# Reshaping a minibinder for the LexA repressor

LexA is the bacterial repressor that keeps the SOS response to DNA damage switched off. The target here came from a Bacillota LexA, and the binder was a helical miniprotein of 94 residues.

Target sequence: MHNILTKKQREVLEIIENLMNAKGFAPTVREIRDAVHLASVSTVYTHMEKLKEKGYITWEPSQPRTLRILKTAS

Starting binder: MKPKERRKALKEIKEAKKALRRAKSEAEFRERLIRFVDAADRAVDRGLLTAEDVREVIEFLEEVLEDPKRRKRYAFFIQYFEEELKEVEAKEAQ

A model of the two together, with the target as the first chain:
């Protein structure tokens, strides 16, 4: 199982952590996209999919604000 | 709202729907789904879609994601546009 993050994947995970800490609850996908300054929702999805595959995050696709961090970036 | 830009955006979305319906593999489906959602999202970001238009995006996603494996993988996009719909509806109510 490959759990090593690329530089961009680590950046995305850190931003998700920061948003959760600042808000006290899970960010929306749009909030994540805006914070990472990515041009498209599909790019955000792809990074989140990889983070989920590597065991760093999880969410319920049909339920809003269900994003949870399972492993921190460090 | 800018009618010429809106017509161009709706045409782009329509073309992306057609391309997605013709996908012959899961790799093509994923690639063309990405093109569709990005086209729709750009149009929302530019203020070119009404709430009705966003509802149609969601209905199309529900249609192409009827397959349980595809739904599990890509339902993320349905949730995304449901959140976008609420924002567009709020702006239309102002």
């Amino acid at each position: 199982m490959h759990n090593i993050l690329t530089k961009k994947q680590r950046e995305v995970l850190e931003i998700i952590e920061n948003l959760m800490n600042a808000k006290g609850f899970a960010p929306t996908v749009r909030e994540i996209r805006d914070a990472v300054h990515l041009a498209s929702v599909s790019t955000v999805y792809t990074h989140m999919e990889k983070l989920k595959e590597k065991g760093y995050i999880t969410w319920e696709p049909s339920q809003p604000r269900t994003l949870r961090i399972l492993k921190t970036a460090s | 709202m800018k009618p010429k830009e809106r017509r161009k955006a709706l045409k782009e979305i329509k073309e992306a729907k057609k391309a997605l319906r013709r996908a012959k593999s899961e790799a093509e489906f994923r690639e063309r789904l990405i093109r569709f959602v990005d086209a729709a999202d750009r149009a929302v970001d530019r203020g070119l879609l009404t709430a009705e238009d966003v509802r149609e995006v969601i209905e199309f996603l529900e249609e192409v994601l009827e397959d349980p494996k595809r739904r599990k993988r890509y339902a993320f996009f349905i949730q995304y546009f449901e959140e976008e719909l609420k924002e567009v509806e709020a702006k239309e109510a102002q």

The site on the target combined helical residues (V29, R30, R33, V41, S42, Y45, T46, M48 and E49) with loop residues (T28, A39, S40 and the stretch from W59 to R65). All structures and binding outcomes described here were computed, not measured.

The starting binder met this site with its second and fourth helices. Helix 2 supplied mostly charged and polar side chains, while helix 4 laid F76, F77 and Y80 against a patch that included the target's V29, V41 and Y45. Both chains had an R30, so it matters whose is meant. A script chose the substitutions, and each candidate was compared with its parent, the best design up to that point.

## Candidate 1: D38->N and D41->F

Per the model, D38->N with D41->F probably lowered affinity for the target sharply. In the parent, D38 on helix 2 hydrogen-bonded to the side chain and backbone of the target's S42, while D41 formed a salt bridge with the target's R33 and touched its V41. Both charges were removed, and a bulky ring was added. The candidate could not be placed reliably on the target, so its contacts were unknown.

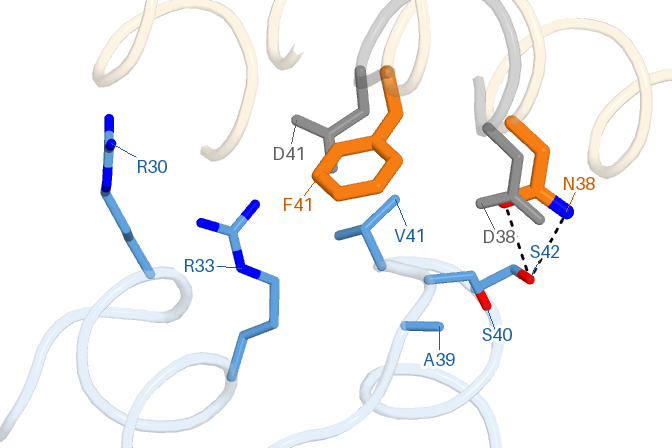
D38->N and D41->F near the target's R33, V41 and S42, with old side chains in gray, new ones in orange and target residues in blue. These views use one predicted model apiece and draw its polar contacts as dashes; the discussion ignores those that don't recur across predictions.

## Candidate 2: D38->S and E84->D

The variant with D38->S and E84->D was predicted to bind far less strongly than the parent. Serine is shorter than aspartate and uncharged, so it may have been unable to keep the hydrogen bonds to the target's S42. On helix 4, the acid that paired with the target's R30 became shorter. No dependable model of the complex emerged, but both candidates so far had given up D38, which made that loss a suspect.

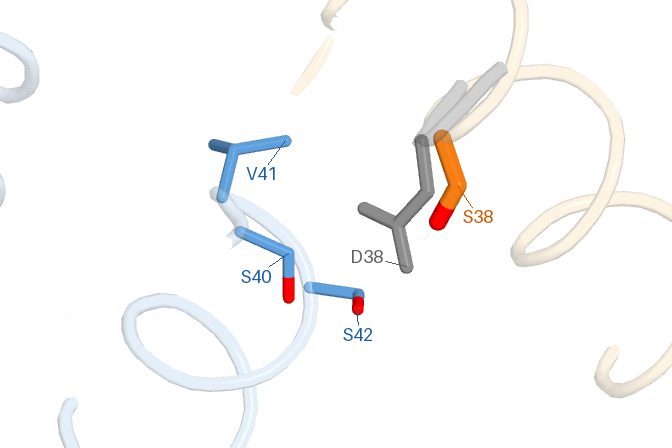
D38->S beside the target's S40, V41 and S42.

## Candidate 3: R30->W, V37->S, F77->M and E83->D

Relative to the parent, R30->W, V37->S, F77->M and E83->D made the modelled interaction much weaker. The binder's R30 had formed a salt bridge with the target's E49. Its V37 and F77 had covered the target's V41, with F77 also meeting Y45, and its E83 had rested on the target's T28. With so much disturbed and no trustworthy binding geometry, no single substitution could be blamed.

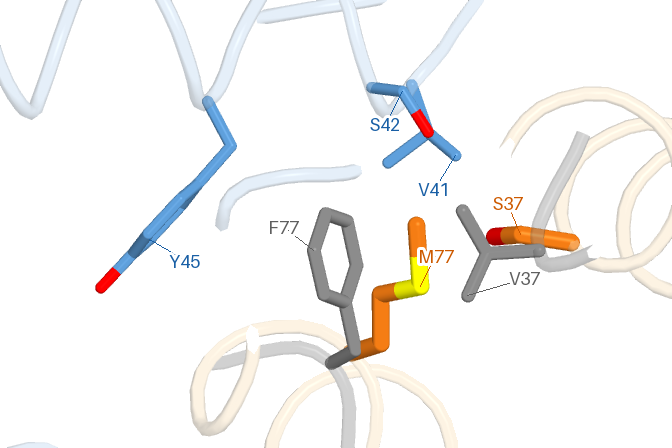
V37->S and F77->M near the target's V41, S42 and Y45.

## Candidate 4: K72->E and Q79->N

The predicted effect of K72->E and Q79->N on binding was favorable. Both sat on helix 4, where position 72 only grazed the target's P61 before and after. Q79 had hydrogen-bonded to the backbone of the target's Q63, whereas the shorter N79 bonded to the backbone of P61, perhaps a better fit to that loop. The target's R30 also gained a salt bridge from D41 and a hydrogen bond from Y80, though E84 lay less closely against it. Both substitutions were carried forward.

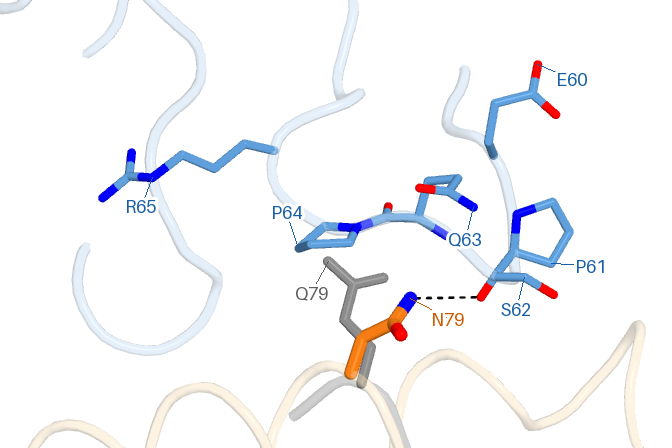
Q79->N beside the target's loop from E60 to R65.

## Candidate 5: N79->Y and Y80->I

According to the model, N79->Y with Y80->I probably reduced affinity. Y79 lay against the target's S62 and P64, and its hydrogen bond went to the backbone of S62 instead of P61. Y80 had touched the target's V29, R30 and V41 and hydrogen-bonded to both arginines, but I80 reached only V29. The binder's F76 and F77 also lost contact with the target's W59 and V41, respectively, suggesting that helix 4 sat less snugly.

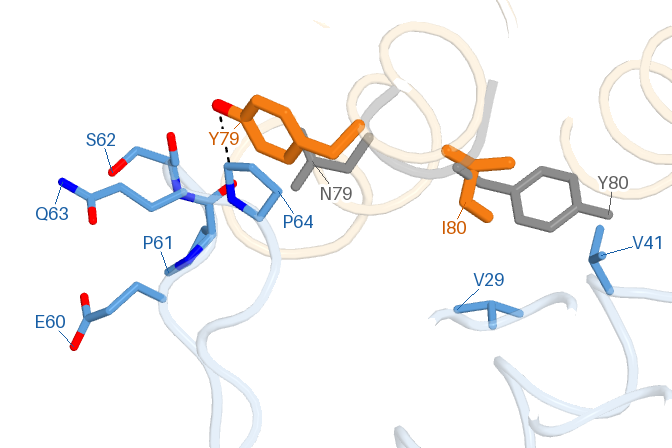
N79->Y and Y80->I with the target's V29, V41 and the loop from E60 to P64.

## Candidate 6: I34->F

The I34->F variant was expected to bind more strongly than the parent. Isoleucine at this helix 2 position had touched the target's S42, and phenylalanine kept that contact while extending to Y45. A broad ring meeting the target's tyrosine was the likely benefit, even though D41 and Y80 lost their new polar links to the target's R30. As the only substitution, F34 could take the credit, and it joined the parent.

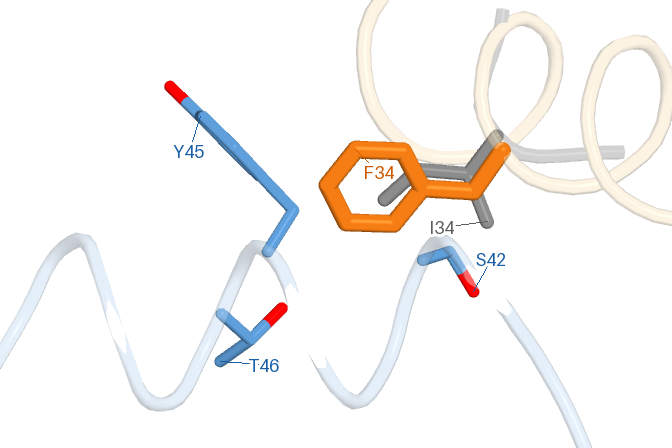
I34->F next to the target's S42, Y45 and T46.

## Candidate 7: R30->H, F34->T, D38->H and E87->W

Compared with the parent, R30->H, F34->T, D38->H and E87->W left the computed interaction far weaker. Three of these replaced helix 2 residues that held the target's E49, Y45 and S42, while E87 had only brushed the target's R30. The model found no convincing way to dock the candidate. The result fitted a need for D38 without isolating it.

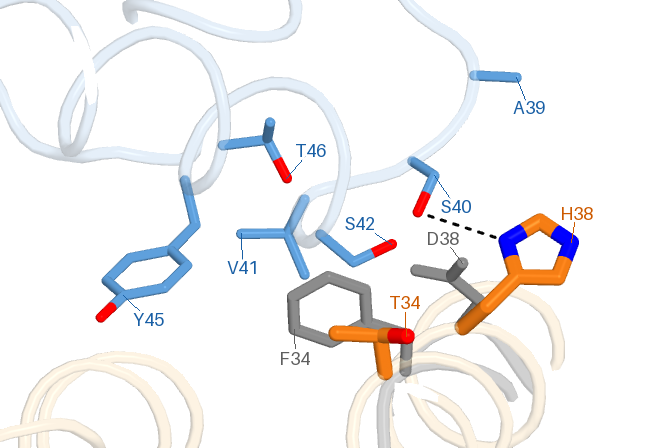
F34->T and D38->H near the target's S40, V41, S42 and Y45.

## Candidate 8: N79->Y and Y80->W

For N79->Y with Y80->W, the predicted effect on binding was strongly unfavorable. Y79 again traded the hydrogen bond to the target's P61 backbone for one to S62. W80 kept the tyrosine's contacts with the target's V29, R30 and V41 and added R33. Yet F76 came away from the target's W59, and F77 from its S42. The larger rings may have propped helix 4 off the surface at their neighbors' expense.

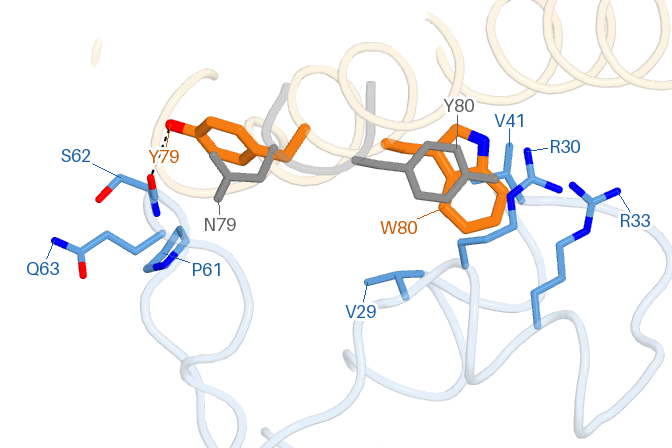
N79->Y and Y80->W with the target's V29, R30, R33, V41 and S62.

## Candidate 9: D41->S and K86->E

Per the model, D41->S with K86->E probably boosted affinity. S41 replaced the aspartate's salt bridge to the target's R33 with a hydrogen bond and no longer touched its V41. Position 86 made no lasting contact in either form. Meanwhile, E83 gained a hydrogen bond to the backbone of the target's V29, and Y80 moved off the target's R30. A smaller residue at 41 may have let the helices settle, although the charge reversal at 86 could also have helped. Both were kept.

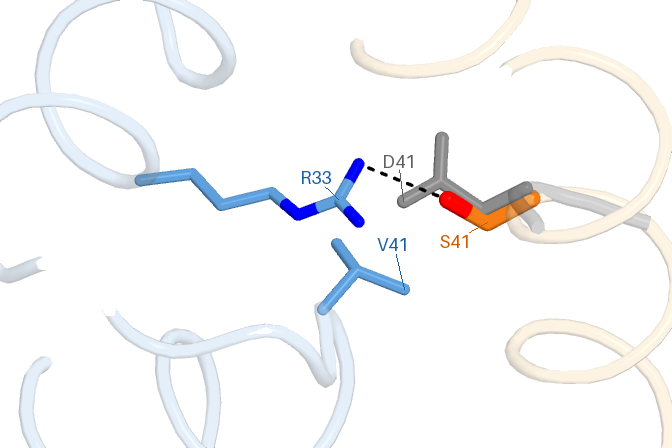
D41->S beside the target's R33 and V41.

## Candidate 10: F77->W and E83->Q

With F77->W and E83->Q, the variant was predicted to bind less strongly than the parent. W77 met the same target residues as phenylalanine: V41, S42 and Y45. Q83 left the target's T28 and V29 backbone for R65, which also gained a salt bridge from E86. The binder's V37, S41 and Y74 lost their contacts with the target's V41, R33 and Y45, respectively. Either crowding by tryptophan or the loss of the acid could have been responsible.

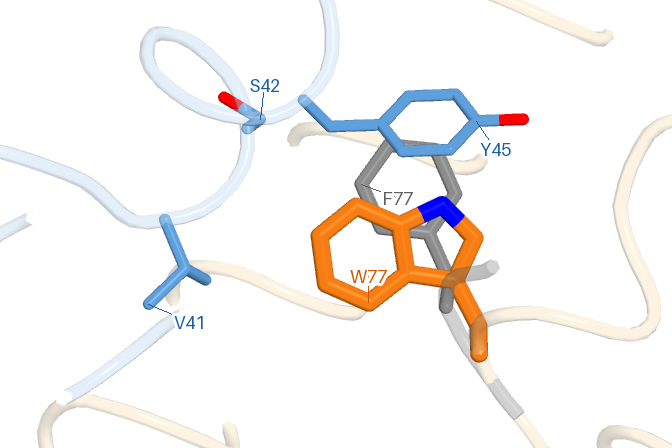
F77->W against the target's V41, S42 and Y45.

## Candidate 11: N79->T and Y80->I

Relative to the parent, N79->T and Y80->I weakened the modelled interaction. N79 had been hydrogen-bonding to the backbone of the target's P61 and Q63. Threonine stayed against the loop but made neither bond, plausibly for lack of the amide's reach. I80 again touched only the target's V29, giving up V41 and the hydrogen bond to R33. The binder's V37 and F77 also slipped off the target's V41.

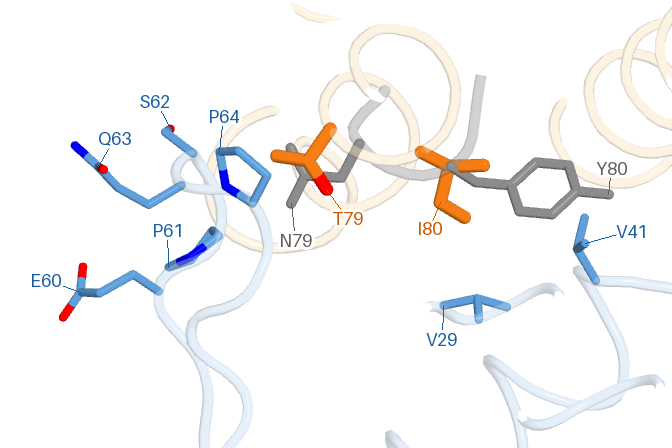
N79->T and Y80->I with the target's V29, V41 and the loop from E60 to P64.

## Candidate 12: F77->W and E84->D

The computed effect of F77->W and E84->D on binding was roughly neutral, and the parent was retained. W77 again kept the phenylalanine's partners, and D84 preserved the salt bridge to the target's R30. V37, S41 and Y74 lost the same contacts as in candidate 10, but the binder's R30 now hydrogen-bonded to the target's T46, and S41 and Y80 to the target's R30. That this pair was tolerated cast more suspicion on E83->Q in candidate 10 and D38->S in candidate 2.

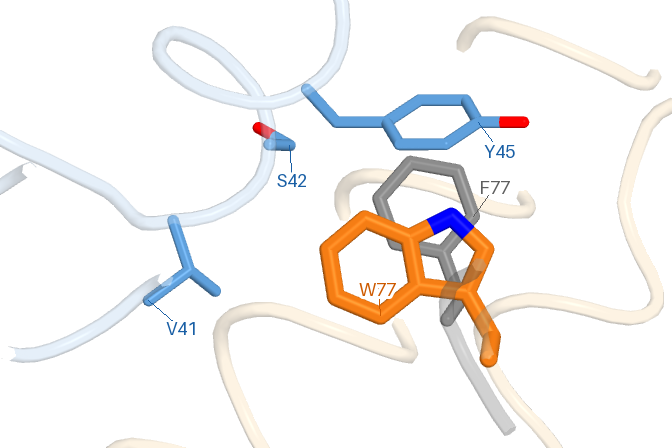
F77->W beside the target's V41, S42 and Y45.

## Candidate 13: S41->D and F60->V

In the model, S41->D with F60->V probably lowered affinity. D41 recovered its salt bridge to the target's R33 and its contact with V41. However, D45 lost its salt bridge to the target's R30, Y80 its hydrogen bond to R33, and E83 its bond to the V29 backbone. This echoed candidate 9 in reverse and suggested that serine suited position 41 better. Position 60 lay on helix 3, off the interface, but shrinking it might have loosened the binder's own fold.

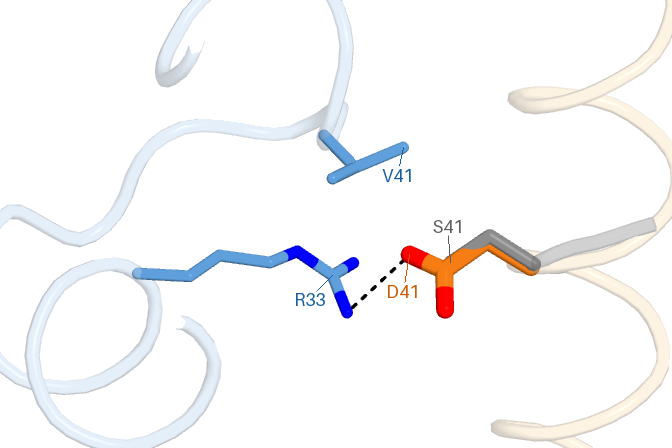
S41->D beside the target's R33 and V41.

## Candidate 14: E66->K

The E66->K variant was expected to bind about as strongly as the parent, and it was not adopted. Neither side chain at this helix 3 position made lasting contact with the target, which probably explains why reversing the charge mattered so little.

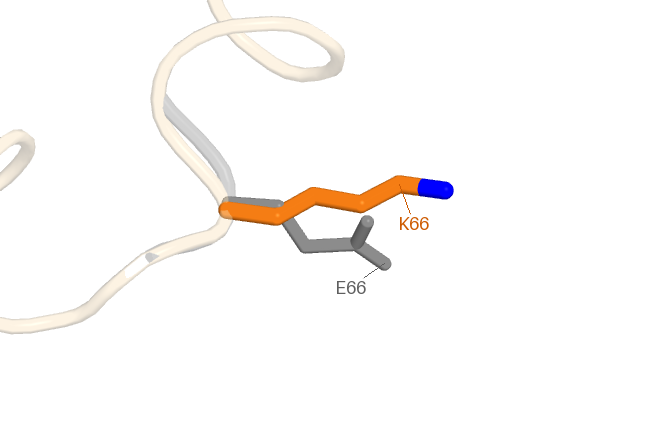
E66->K, with no target residue close enough to be drawn.

## Candidate 15: F34->R and D45->Q

Against the parent, F34->R and D45->Q made the predicted interaction much weaker. R34 still touched the target's S42 but lost Y45, the contact that phenylalanine had added. On the same helix, D45 had formed salt bridges with the target's R30 and R33, whereas neutral Q45 only touched and hydrogen-bonded to R33. Losing the ring and losing the charge were both plausible costs, and they could not be separated.

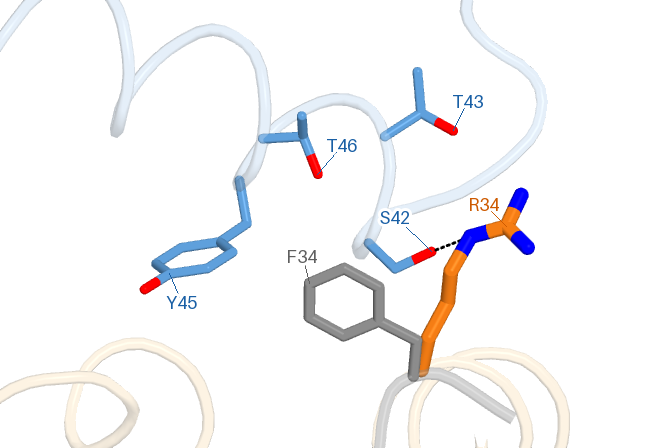
F34->R near the target's S42, T43, Y45 and T46.

## Candidate 16: R46->E, Y80->V, E82->R and E87->Y

Together, R46->E, Y80->V, E82->R and E87->Y had a favorable predicted effect on binding. V80 lost the hydrogen bond to the target's R33 but kept both V29 and V41, which isoleucine had not managed alongside changes at 79. Y87 lay against the target's R30, where glutamate had made no lasting contact, and S41 gained contact with the target's V41. Positions 46 and 82 stayed clear of the target. A compact valine and a ring against the arginine may both have helped, but neither was tested alone. All four were carried forward.

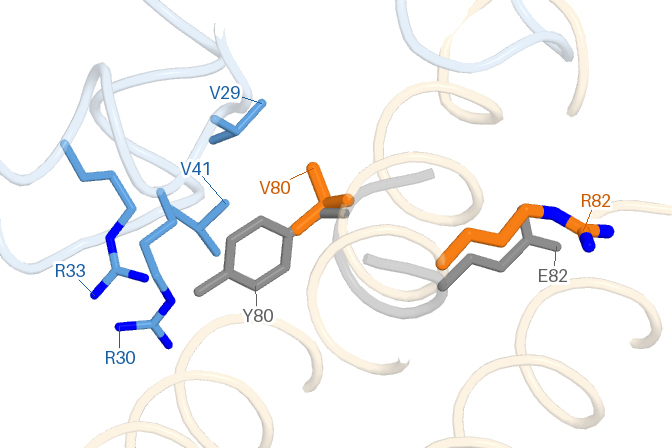
Y80->V and E82->R, shown with the target's V29, R30, R33 and V41.

## The final design

Candidate 16 was the best design overall, predicted to bind far better than the start, with a confidently modelled interface. It carried I34->F, D41->S, R46->E, K72->E, Q79->N, Y80->V, E82->R, K86->E and E87->Y.

Final binder: MKPKERRKALKEIKEAKKALRRAKSEAEFRERLFRFVDAASRAVDEGLLTAEDVREVIEFLEEVLEDPKRRERYAFFINVFREELEYVEAKEAQ

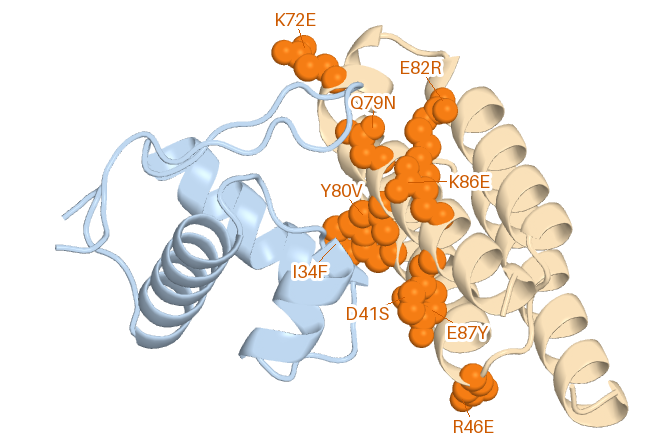
The final complex, with the target in pale blue, the binder in pale orange and side chains that differ from the start as orange spheres.

## What this target wants from a binder

The predictions favored a nonpolar center with well-placed polar groups around it. The binder's F34, Y74, F76 and F77 surrounded the target's Y45, with F76 also reaching V29, M48 and W59, while V37 and V80 covered the target's V41. The aromatic ring at 34 had the most direct support. Y74 and F76 were never varied.

Around that center, the favored designs kept D38 for hydrogen bonds to the target's S40 to S42, D45 and E84 as acids facing its arginines, and the binder's R30 opposite the target's E49. They placed a small serine at 41 near the target's R33, an asparagine at 79 for the backbone of its P61 and Q63, a glutamate at 83 by its T28 and V29, and a tyrosine at 87 against its R30.

The predictions argued against replacing D38, neutralizing D45, giving up the ring at 34 or the amide at 79, and crowding 79 and 80 with large rings together. Each of those warnings came from candidates with several substitutions, so they remain inferences about which change mattered.